Our target is bS6, a protein of the small ribosomal subunit from Nitrospirales; the sequence here may cover just one domain. The site is a beta sheet, with an open edge strand, a partly hydrophobic face and a helix alongside.

Here is the target: MNQEEIRMYELVVILRHSLGDPEIQQFIDDYTVRIEQSGSIVIKVDNWGKRKLAYEIKGERKGTYLCFNFQGKGAVIQPLENANRINDVILKSMIIRVEKIASDTVAGNEVEERESAVV

And here is our starting minibinder, 75 residues long: NIELAIRIAKELVKYFGDEIAIERVAERIYEEFEGKITEEDAEKIYKSIRFEDPNIASLAFEKDGEKFEIEIRLN

Predicted starting complex, target first:
């Protein structure tokens, strides 16, 4: 069962080069609402400006980079990815999560001497 | 050492064209290690890099006896 812990996410969205400042702001406003409708909280949104892409996406070689920092449950991720995939103004998106792993609870020491049992 | 973090980030994000994403991942790794990344740490991280499919990559690292995972999802 997936645990719906509150986590910190960084979502980078690359928009079509043709969007001007008013259209970019409208996107930010609408997308913030979308994130928050899922029960998440948008911490900040940064506009990183227009950048050259390493490869062509949807016929474009430049795009406007936006960064949404938000917190929420992992259940928010798939709906966002689905919405991004069908949104024509979005060239690419990327989500970064850093998580501490509870590795010291792994039981891996019960089999360390089984192969030396020879009669 | 930020140069080791940049190398790791480039491996994670090659061919996706996200220069800002590379810098963000490098900064994230660098800060998680508090600037004390060794060559041994970098090699373990390189060995842990996985591409789960064309759009999902992950790596794991260990710091001060604690283990962490970074997941990058490209859409």
């Amino acid at each position: 069962m997936n645990q719906e812990e509150i986590r910190m996410y960084e979502l980078v969205v690359i928009l079509r080069h043709s969007l001007g400042d008013p259209e970019i702001q409208q996107f930010i406003d609408d997308y913030t609402v979308r994130i928050e409708q899922s029960g998440s909280i948008v911490i900040k949104v940064d506009n990183w400006g227009k950048r050259k892409l390493a490869y062509e996406i949807k016929g474009e070689r430049k795009g406007t980079y936006l960064c949404f920092n938000f917190q929420g449950k992992g259940a928010v991720i798939q709906p966002l990815e689905n919405a991004n995939r069908i949104n024509d103004v979005i060239l690419k998106s990327m989500i970064i999560r850093v998580e501490k792993i509870a590795s010291d609870t792994v039981a891996g020491n019960e089999v360390e001497e089984r192969e030396s049992a020879v009669v | 050492n930020i140069e080791l973090a940049i190398r790791i980030a480039k491996e994670l994000v090659k061919y996706f064209g996200d220069e800002i994403a590379i810098e963000r991942v490098a900064e994230r790794i660098y800060e998680e290690f508090e600037g004390k990344i060794t060559e041994e740490d970098a090699e373990k991280i390189y060995k842990s890099i996985r591409f789960e499919d064309p759009n999902i990559a992950s790596l794991a690292f260990e710091k001060d006896g604690e283990k962490f995972e970074i997941e990058i999802r490209l859409n």

Every structure and outcome we discuss is a model's prediction, and none comes from an experiment.

The binder's third strand pairs with the target's edge through backbone hydrogen bonds, running from target Ser93 to Ile101. Its second helix covers the sheet's face, meeting target Glu10, Trp48, Tyr65 and Met94. At each step we make substitutions in the best design so far, which we call the reference.

## Step 1: D18Y, R73K

We begin with D18Y and R73K, and computed binding goes down sharply. In the reference, loop residue Asp18 only grazes target Lys92, while Arg73 lies against target Ile77 and forms a salt bridge with Glu81. Lysine keeps that charge, but the variant cannot be placed reliably, so the cause stays open.

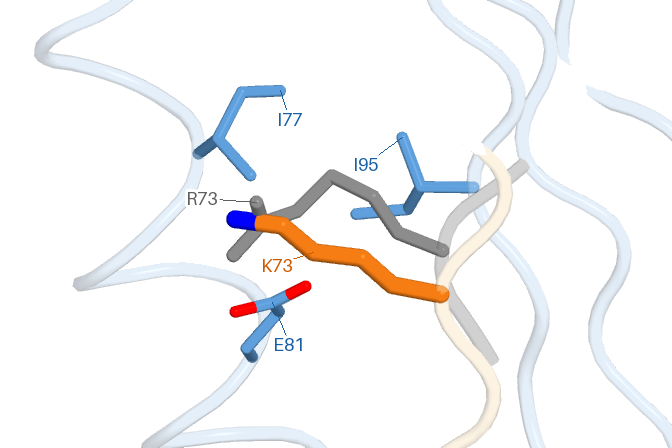
R73K beside target Ile77, Glu81 and Ile95, with the old side chain gray, the new one orange and target residues blue. Each close-up shows one of several predicted models, with close polar atoms joined by dashes; only those that persist from model to model count as bonds in the text.

## Step 2: D18Y, E19F, N75H

Together, D18Y, E19F and N75H are expected to reduce affinity. The binder's Glu19, on the helix, has no lasting partner, whereas its terminal Asn75 hydrogen bonds to target Glu81, Arg85 and Ser93. Again we get no dependable pose. Sharing D18Y with the previous step makes that substitution a suspect, though nothing isolates it.

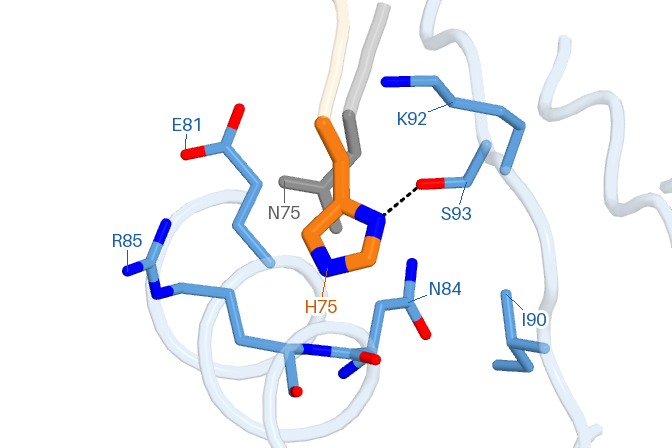
N75H among target Glu81, Asn84, Arg85 and Ser93.

## Step 3: G17L, E69H, I72Y

With G17L, E69H and I72Y, computed binding goes down. Leu17 finds no steady partner from its loop. His69 keeps the backbone bond to target Glu99 but loses the packing against Ile101. Tyr72 still meets target Met94, while binder Leu74 shifts from that methionine to target Lys92, perhaps crowded by the new ring.

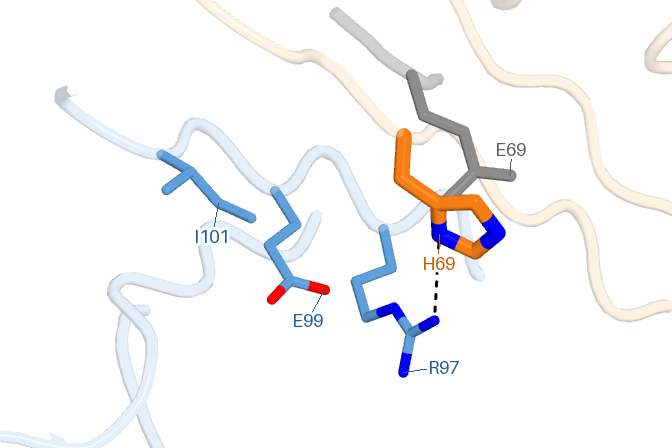
E69H near target Arg97, Glu99 and Ile101.

## Step 4: D18P, F68M, I72L

Next come D18P, F68M and I72L, which are expected to reduce affinity. Pro18 gives up a faint contact with target Lys92. Along the binder strand, position 68 moves from target Lys100 to Val98, and position 72 from target Met94 to Ile96. Both stay hydrophobic, so shape may matter here as well.

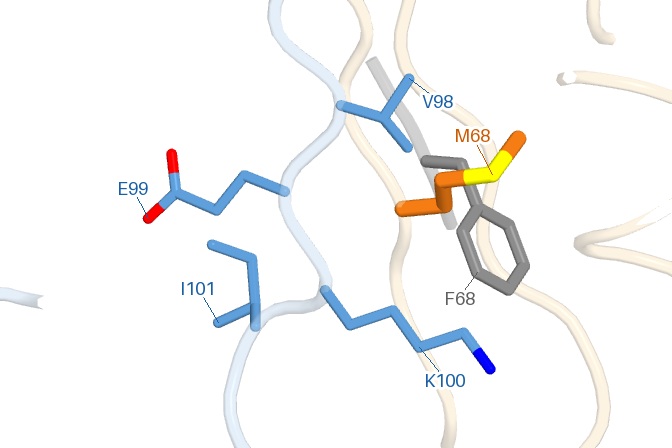
F68M beside target Val98, Glu99, Lys100 and Ile101.

## Step 5: E66K, N75E

E66K and N75E send computed binding down. Reversing the charge at binder position 66 removes a salt bridge with target Lys100, and neighbouring Lys67 loses its backbone bond to target Ile101, as though the pairing frays. At the other end, Glu75 keeps the backbone bond to target Ser93 but loses asparagine's side-chain hydrogen bonds.

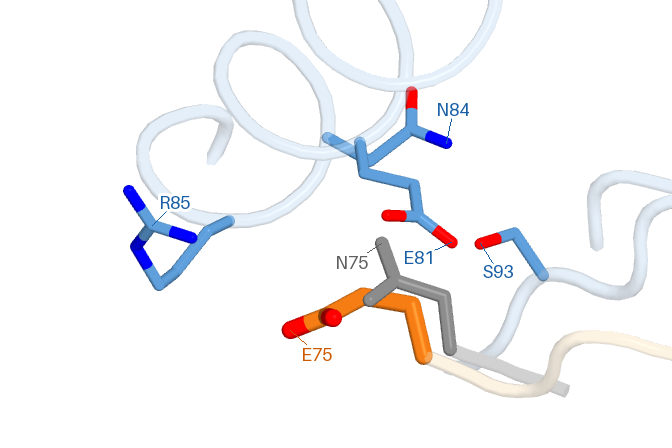
N75E with target Glu81, Asn84, Arg85 and Ser93.

## Step 6: E71D, R73T

Shortening two strand side chains, through E71D and R73T, is expected to reduce affinity. Asp71 retains the salt bridge to target Arg97 but no longer packs against it, and sits near the like charge of target Glu99. Thr73 holds the backbone bond to target Ile95, yet reaches neither Ile77 nor Glu81 on the target helix.

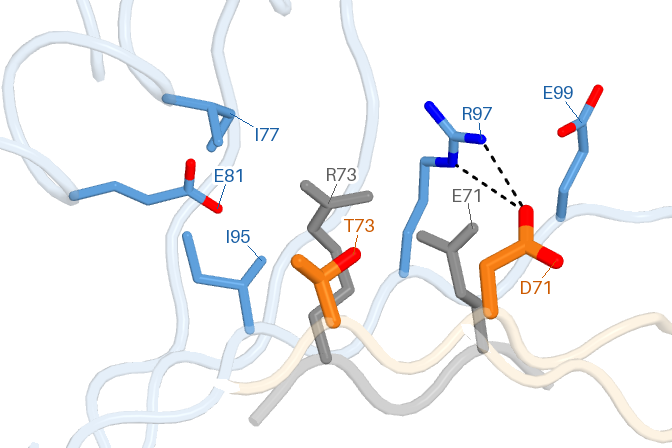
R73T and E71D with target Ile77, Glu81, Ile95, Arg97 and Glu99.

## Step 7: F16W, A21P, E71L

When we make F16W, A21P and E71L, computed binding falls steeply. No reliable pose emerges, so we reason from the reference, where loop residue Phe16 has no steady contact. Proline could distort the helix where Ala21 meets target Met94, and leucine cannot reproduce Glu71's salt bridge to target Arg97.

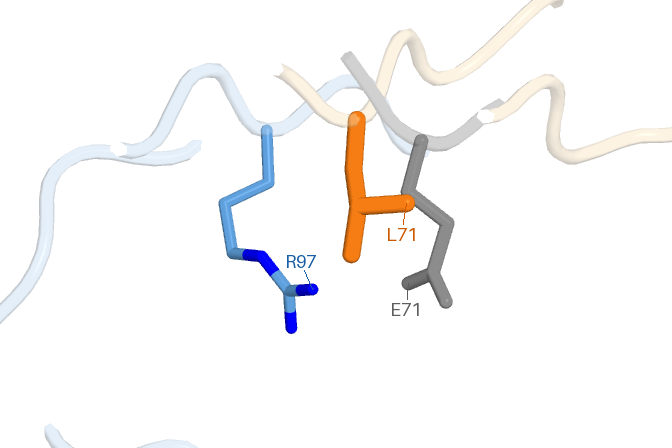
E71L beside target Arg97, overlaid on the reference pose.

## Step 8: R24G, I70T

The pair R24G and I70T is expected to reduce affinity greatly. In the reference, Arg24 pairs with target Glu10 and leans on Trp48, while Ile70 covers target Val98. Glycine removes the first side chain and may loosen the helix; threonine makes the second smaller and more polar. Either could explain why the model cannot settle on a complex.

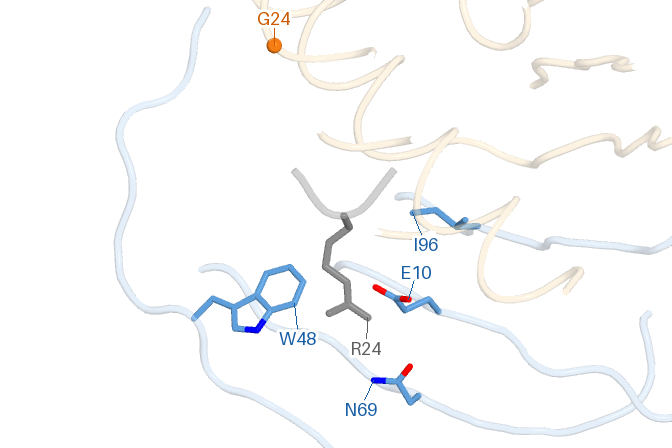
R24G near target Glu10 and Trp48, overlaid on the reference pose.

## Step 9: F16Y, K67L, N75H

F16Y, K67L and N75H leave computed binding essentially unchanged, and we keep the reference. Tyr16 brushes target Lys92. Leu67 preserves its backbone bond and packs against target Ile101 instead of Ser103. His75 still hydrogen bonds to target Glu81 and Ser93, which suggests that histidine alone does not explain step 2.

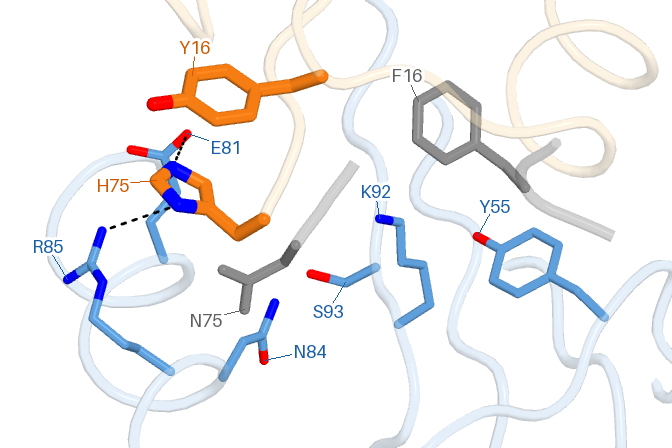
N75H and F16Y with target Tyr55, Glu81, Arg85, Lys92 and Ser93.

## Step 10: Y15F, R24I, I70P

Now we try Y15F, R24I and I70P: computed binding goes far down. Loop residue Tyr15 has no stable contact to lose. Isoleucine, however, cannot replace Arg24's salt bridge to target Glu10, and proline is poorly suited to the strand beside target Val98. These remain inferences, since the variant's placement is uncertain.

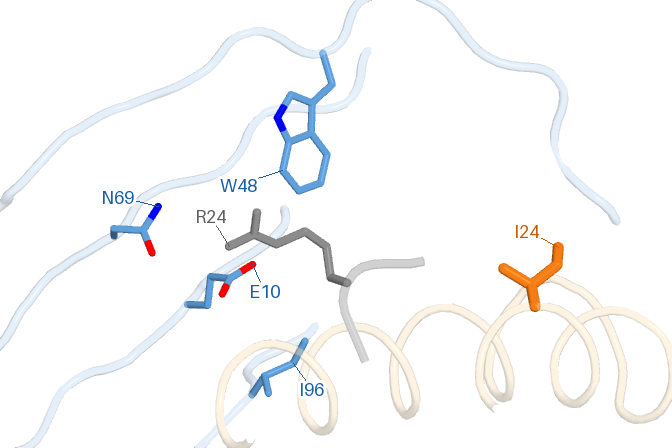
R24I near target Glu10 and Trp48, overlaid on the reference pose.

## Step 11: I72V, L74Y

I72V with L74Y is expected to enhance affinity, and both enter the reference. Valine, beta-branched like isoleucine, stays against target Met94. Tyr74 also keeps that contact and extends to target Lys92. The broader ring may outweigh what is lost: Arg73's packing against target Ile77 and Asn75's bond to the backbone of target Glu81.

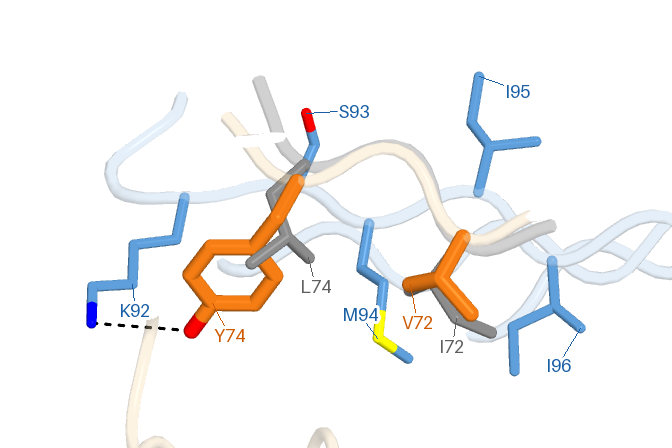
L74Y and I72V along target Lys92 to Ile96.

## Step 12: E66D, F68W, Y74F

After E66D, F68W and Y74F, computed binding drops a long way. The reference holds target Lys100 with both Glu66 and Phe68, and a shorter acid beside a bulkier ring might upset that fit. Position 74 also loses its hydroxyl near target Lys92 and Met94. Without a trustworthy pose, we cannot tell which matters.

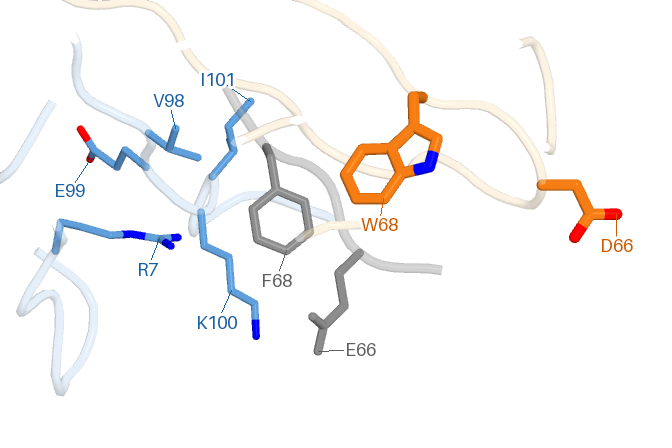
F68W and E66D near target Arg7, Val98 and Lys100, overlaid on the reference pose.

## Step 13: R24N, R73Q

Replacing two arginines, with R24N and R73Q, is expected to reduce affinity severely. Their salt bridges, to target Glu10 and Glu81 respectively, are unavailable to neutral amides, and no convincing complex forms in the model. The target's acids plausibly favor long, positive partners.

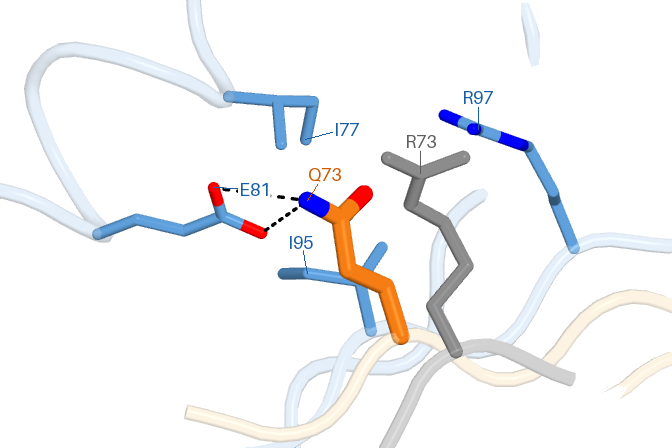
R73Q beside target Ile77, Glu81, Ile95 and Arg97.

## Step 14: A21M, F68Y

With A21M and F68Y, computed binding goes up, and we carry both forward. Where Ala21 touches only target Met94, methionine also reaches target Val12, Ile14 and Lys92, apparently filling spare room over the sheet. Binder Val25 now meets Met94 too. Tyr68 keeps target Lys100 and adds Val98, so either substitution may contribute.

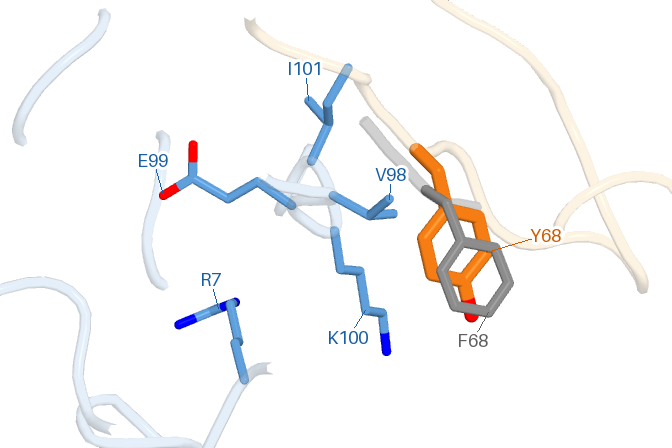
F68Y near target Arg7, Val98 and Lys100.

## Step 15: M21L, Y74F, N75Q

M21L, Y74F and N75Q are expected to enhance affinity, giving us a new reference. Leu21 retains target Val12 and Met94 while releasing Ile14 and Lys92, and Phe74 stays on target Met94. Gln75 trades packing against target Asn84 for contact with Glu81, including a hydrogen bond to its backbone. That longer reach may help, as may binder Arg28's regained salt bridge with target Glu10.

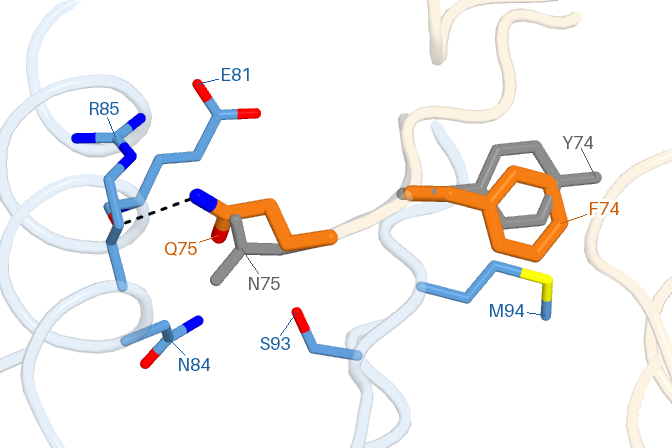
N75Q and Y74F with target Glu81, Asn84, Arg85, Ser93 and Met94.

## Step 16: E69Q, E71D

For E69Q and E71D, computed binding goes down. The local contacts don't explain this: Gln69 removes a like charge beside target Glu99, and Asp71 keeps the salt bridge to target Arg97. Farther away, binder Asp18 loses target Tyr65 and binder Ile20 loses target Trp48.

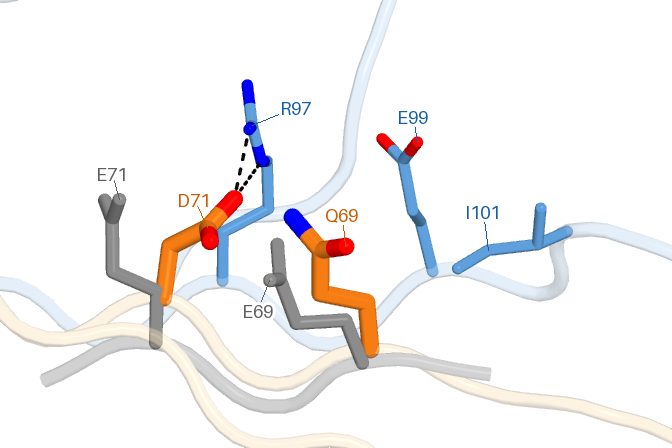
E69Q and E71D beside target Arg97, Glu99 and Ile101.

## Step 17: L21Y, E69K

Under L21Y and E69K, computed binding holds about level, so neither is kept. Tyr21 adds contact with target Lys92 and a hydrogen bond to the Ser93 backbone. Lys69 turns the like-charge pairing with target Glu99 into a salt bridge. Binder Arg28, though, loses its bridge to target Glu10, possibly offsetting these gains.

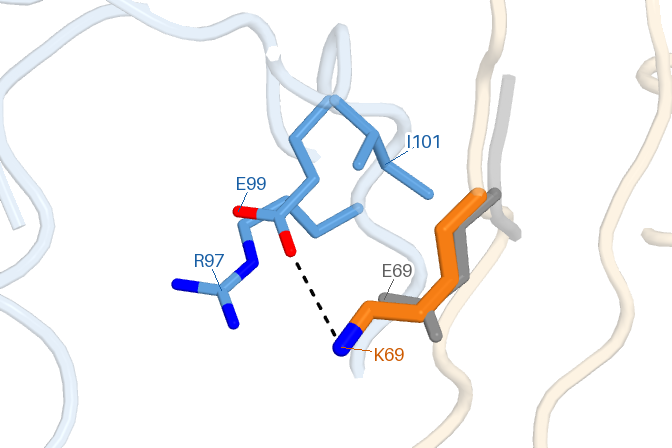
E69K beside target Arg97, Glu99 and Ile101.

## Step 18: L21A, V72I, Q75N

Restoring three starting residues, through L21A, V72I and Q75N, is expected to reduce affinity. Ala21 no longer reaches target Val12, while Ile72 stays on target Met94. Asn75 bonds to target Arg85 instead of Glu81. Binder Asp18, Val25 and Arg28 also lose contacts, suggesting a less snugly seated helix.

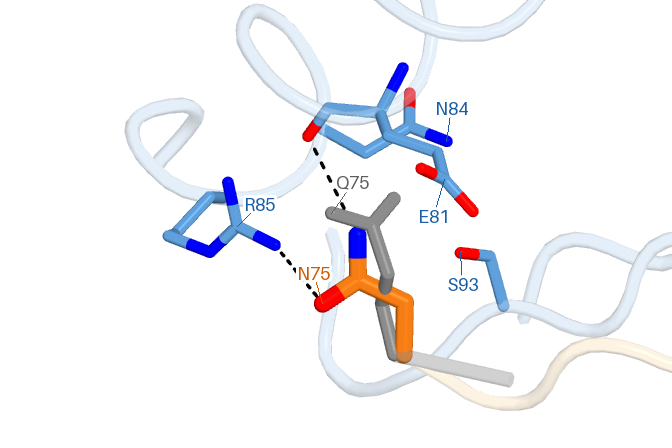
Q75N among target Glu81, Asn84, Arg85 and Ser93.

## Step 19: K67D, R73L

K67D and R73L bring computed binding down. Both positions keep their backbone bonds, and Asp67 even adds packing against target Ile101. Leu73, however, gives up the salt bridge to target Glu81, which seems the likelier cause.

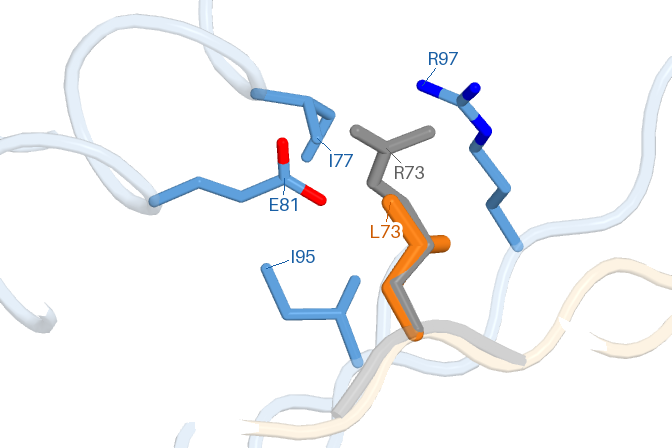
R73L beside target Ile77, Glu81, Ile95 and Arg97.

## What this target wants

The best design is the one from step 15, with computed binding far above the start. It carries A21L, F68Y, I72V, L74F and N75Q, and its interface is predicted with confidence.

Here is its sequence: NIELAIRIAKELVKYFGDEILIERVAERIYEEFEGKITEEDAEKIYKSIRFEDPNIASLAFEKDGEKYEIEVRFQ

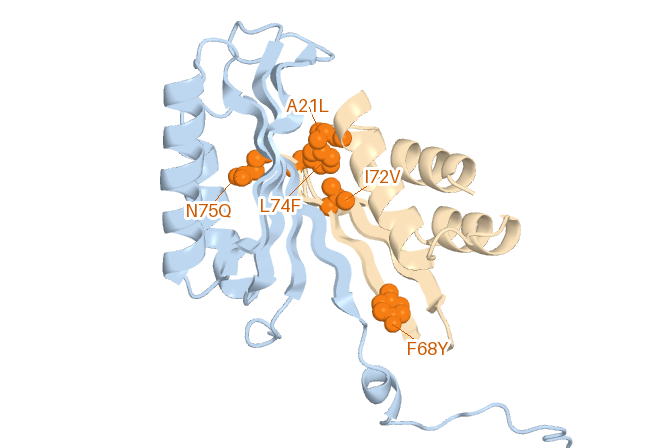
The final complex, with the target pale blue, the binder pale orange and side chains that differ from the start as orange spheres.

Because substitutions come in groups, our preferences for single positions are inferences. The predictions favor an unbroken binder strand, with positions 67, 69, 71, 73 and 75 bonded to the target's backbone. Around target Met94, they favor hydrophobic packing from the binder: leucine or methionine at 21, reaching target Val12, and valine at 72 beside an aromatic ring at 74. Binder Ile70 covers target Val98, and binder Tyr68 rests on target Lys100.

Around that core, the predictions favor long, complementary side chains: arginines at 24 and 28 for target Glu10, arginine at 73 and glutamine at 75 for target Glu81, and glutamates at 66 and 71 for target Lys100 and Arg97. They disfavor variants that put proline in the contacting helix or strand, or that shorten, neutralize or reverse the salt-bridging side chains at binder positions 24, 66, 71 and 73.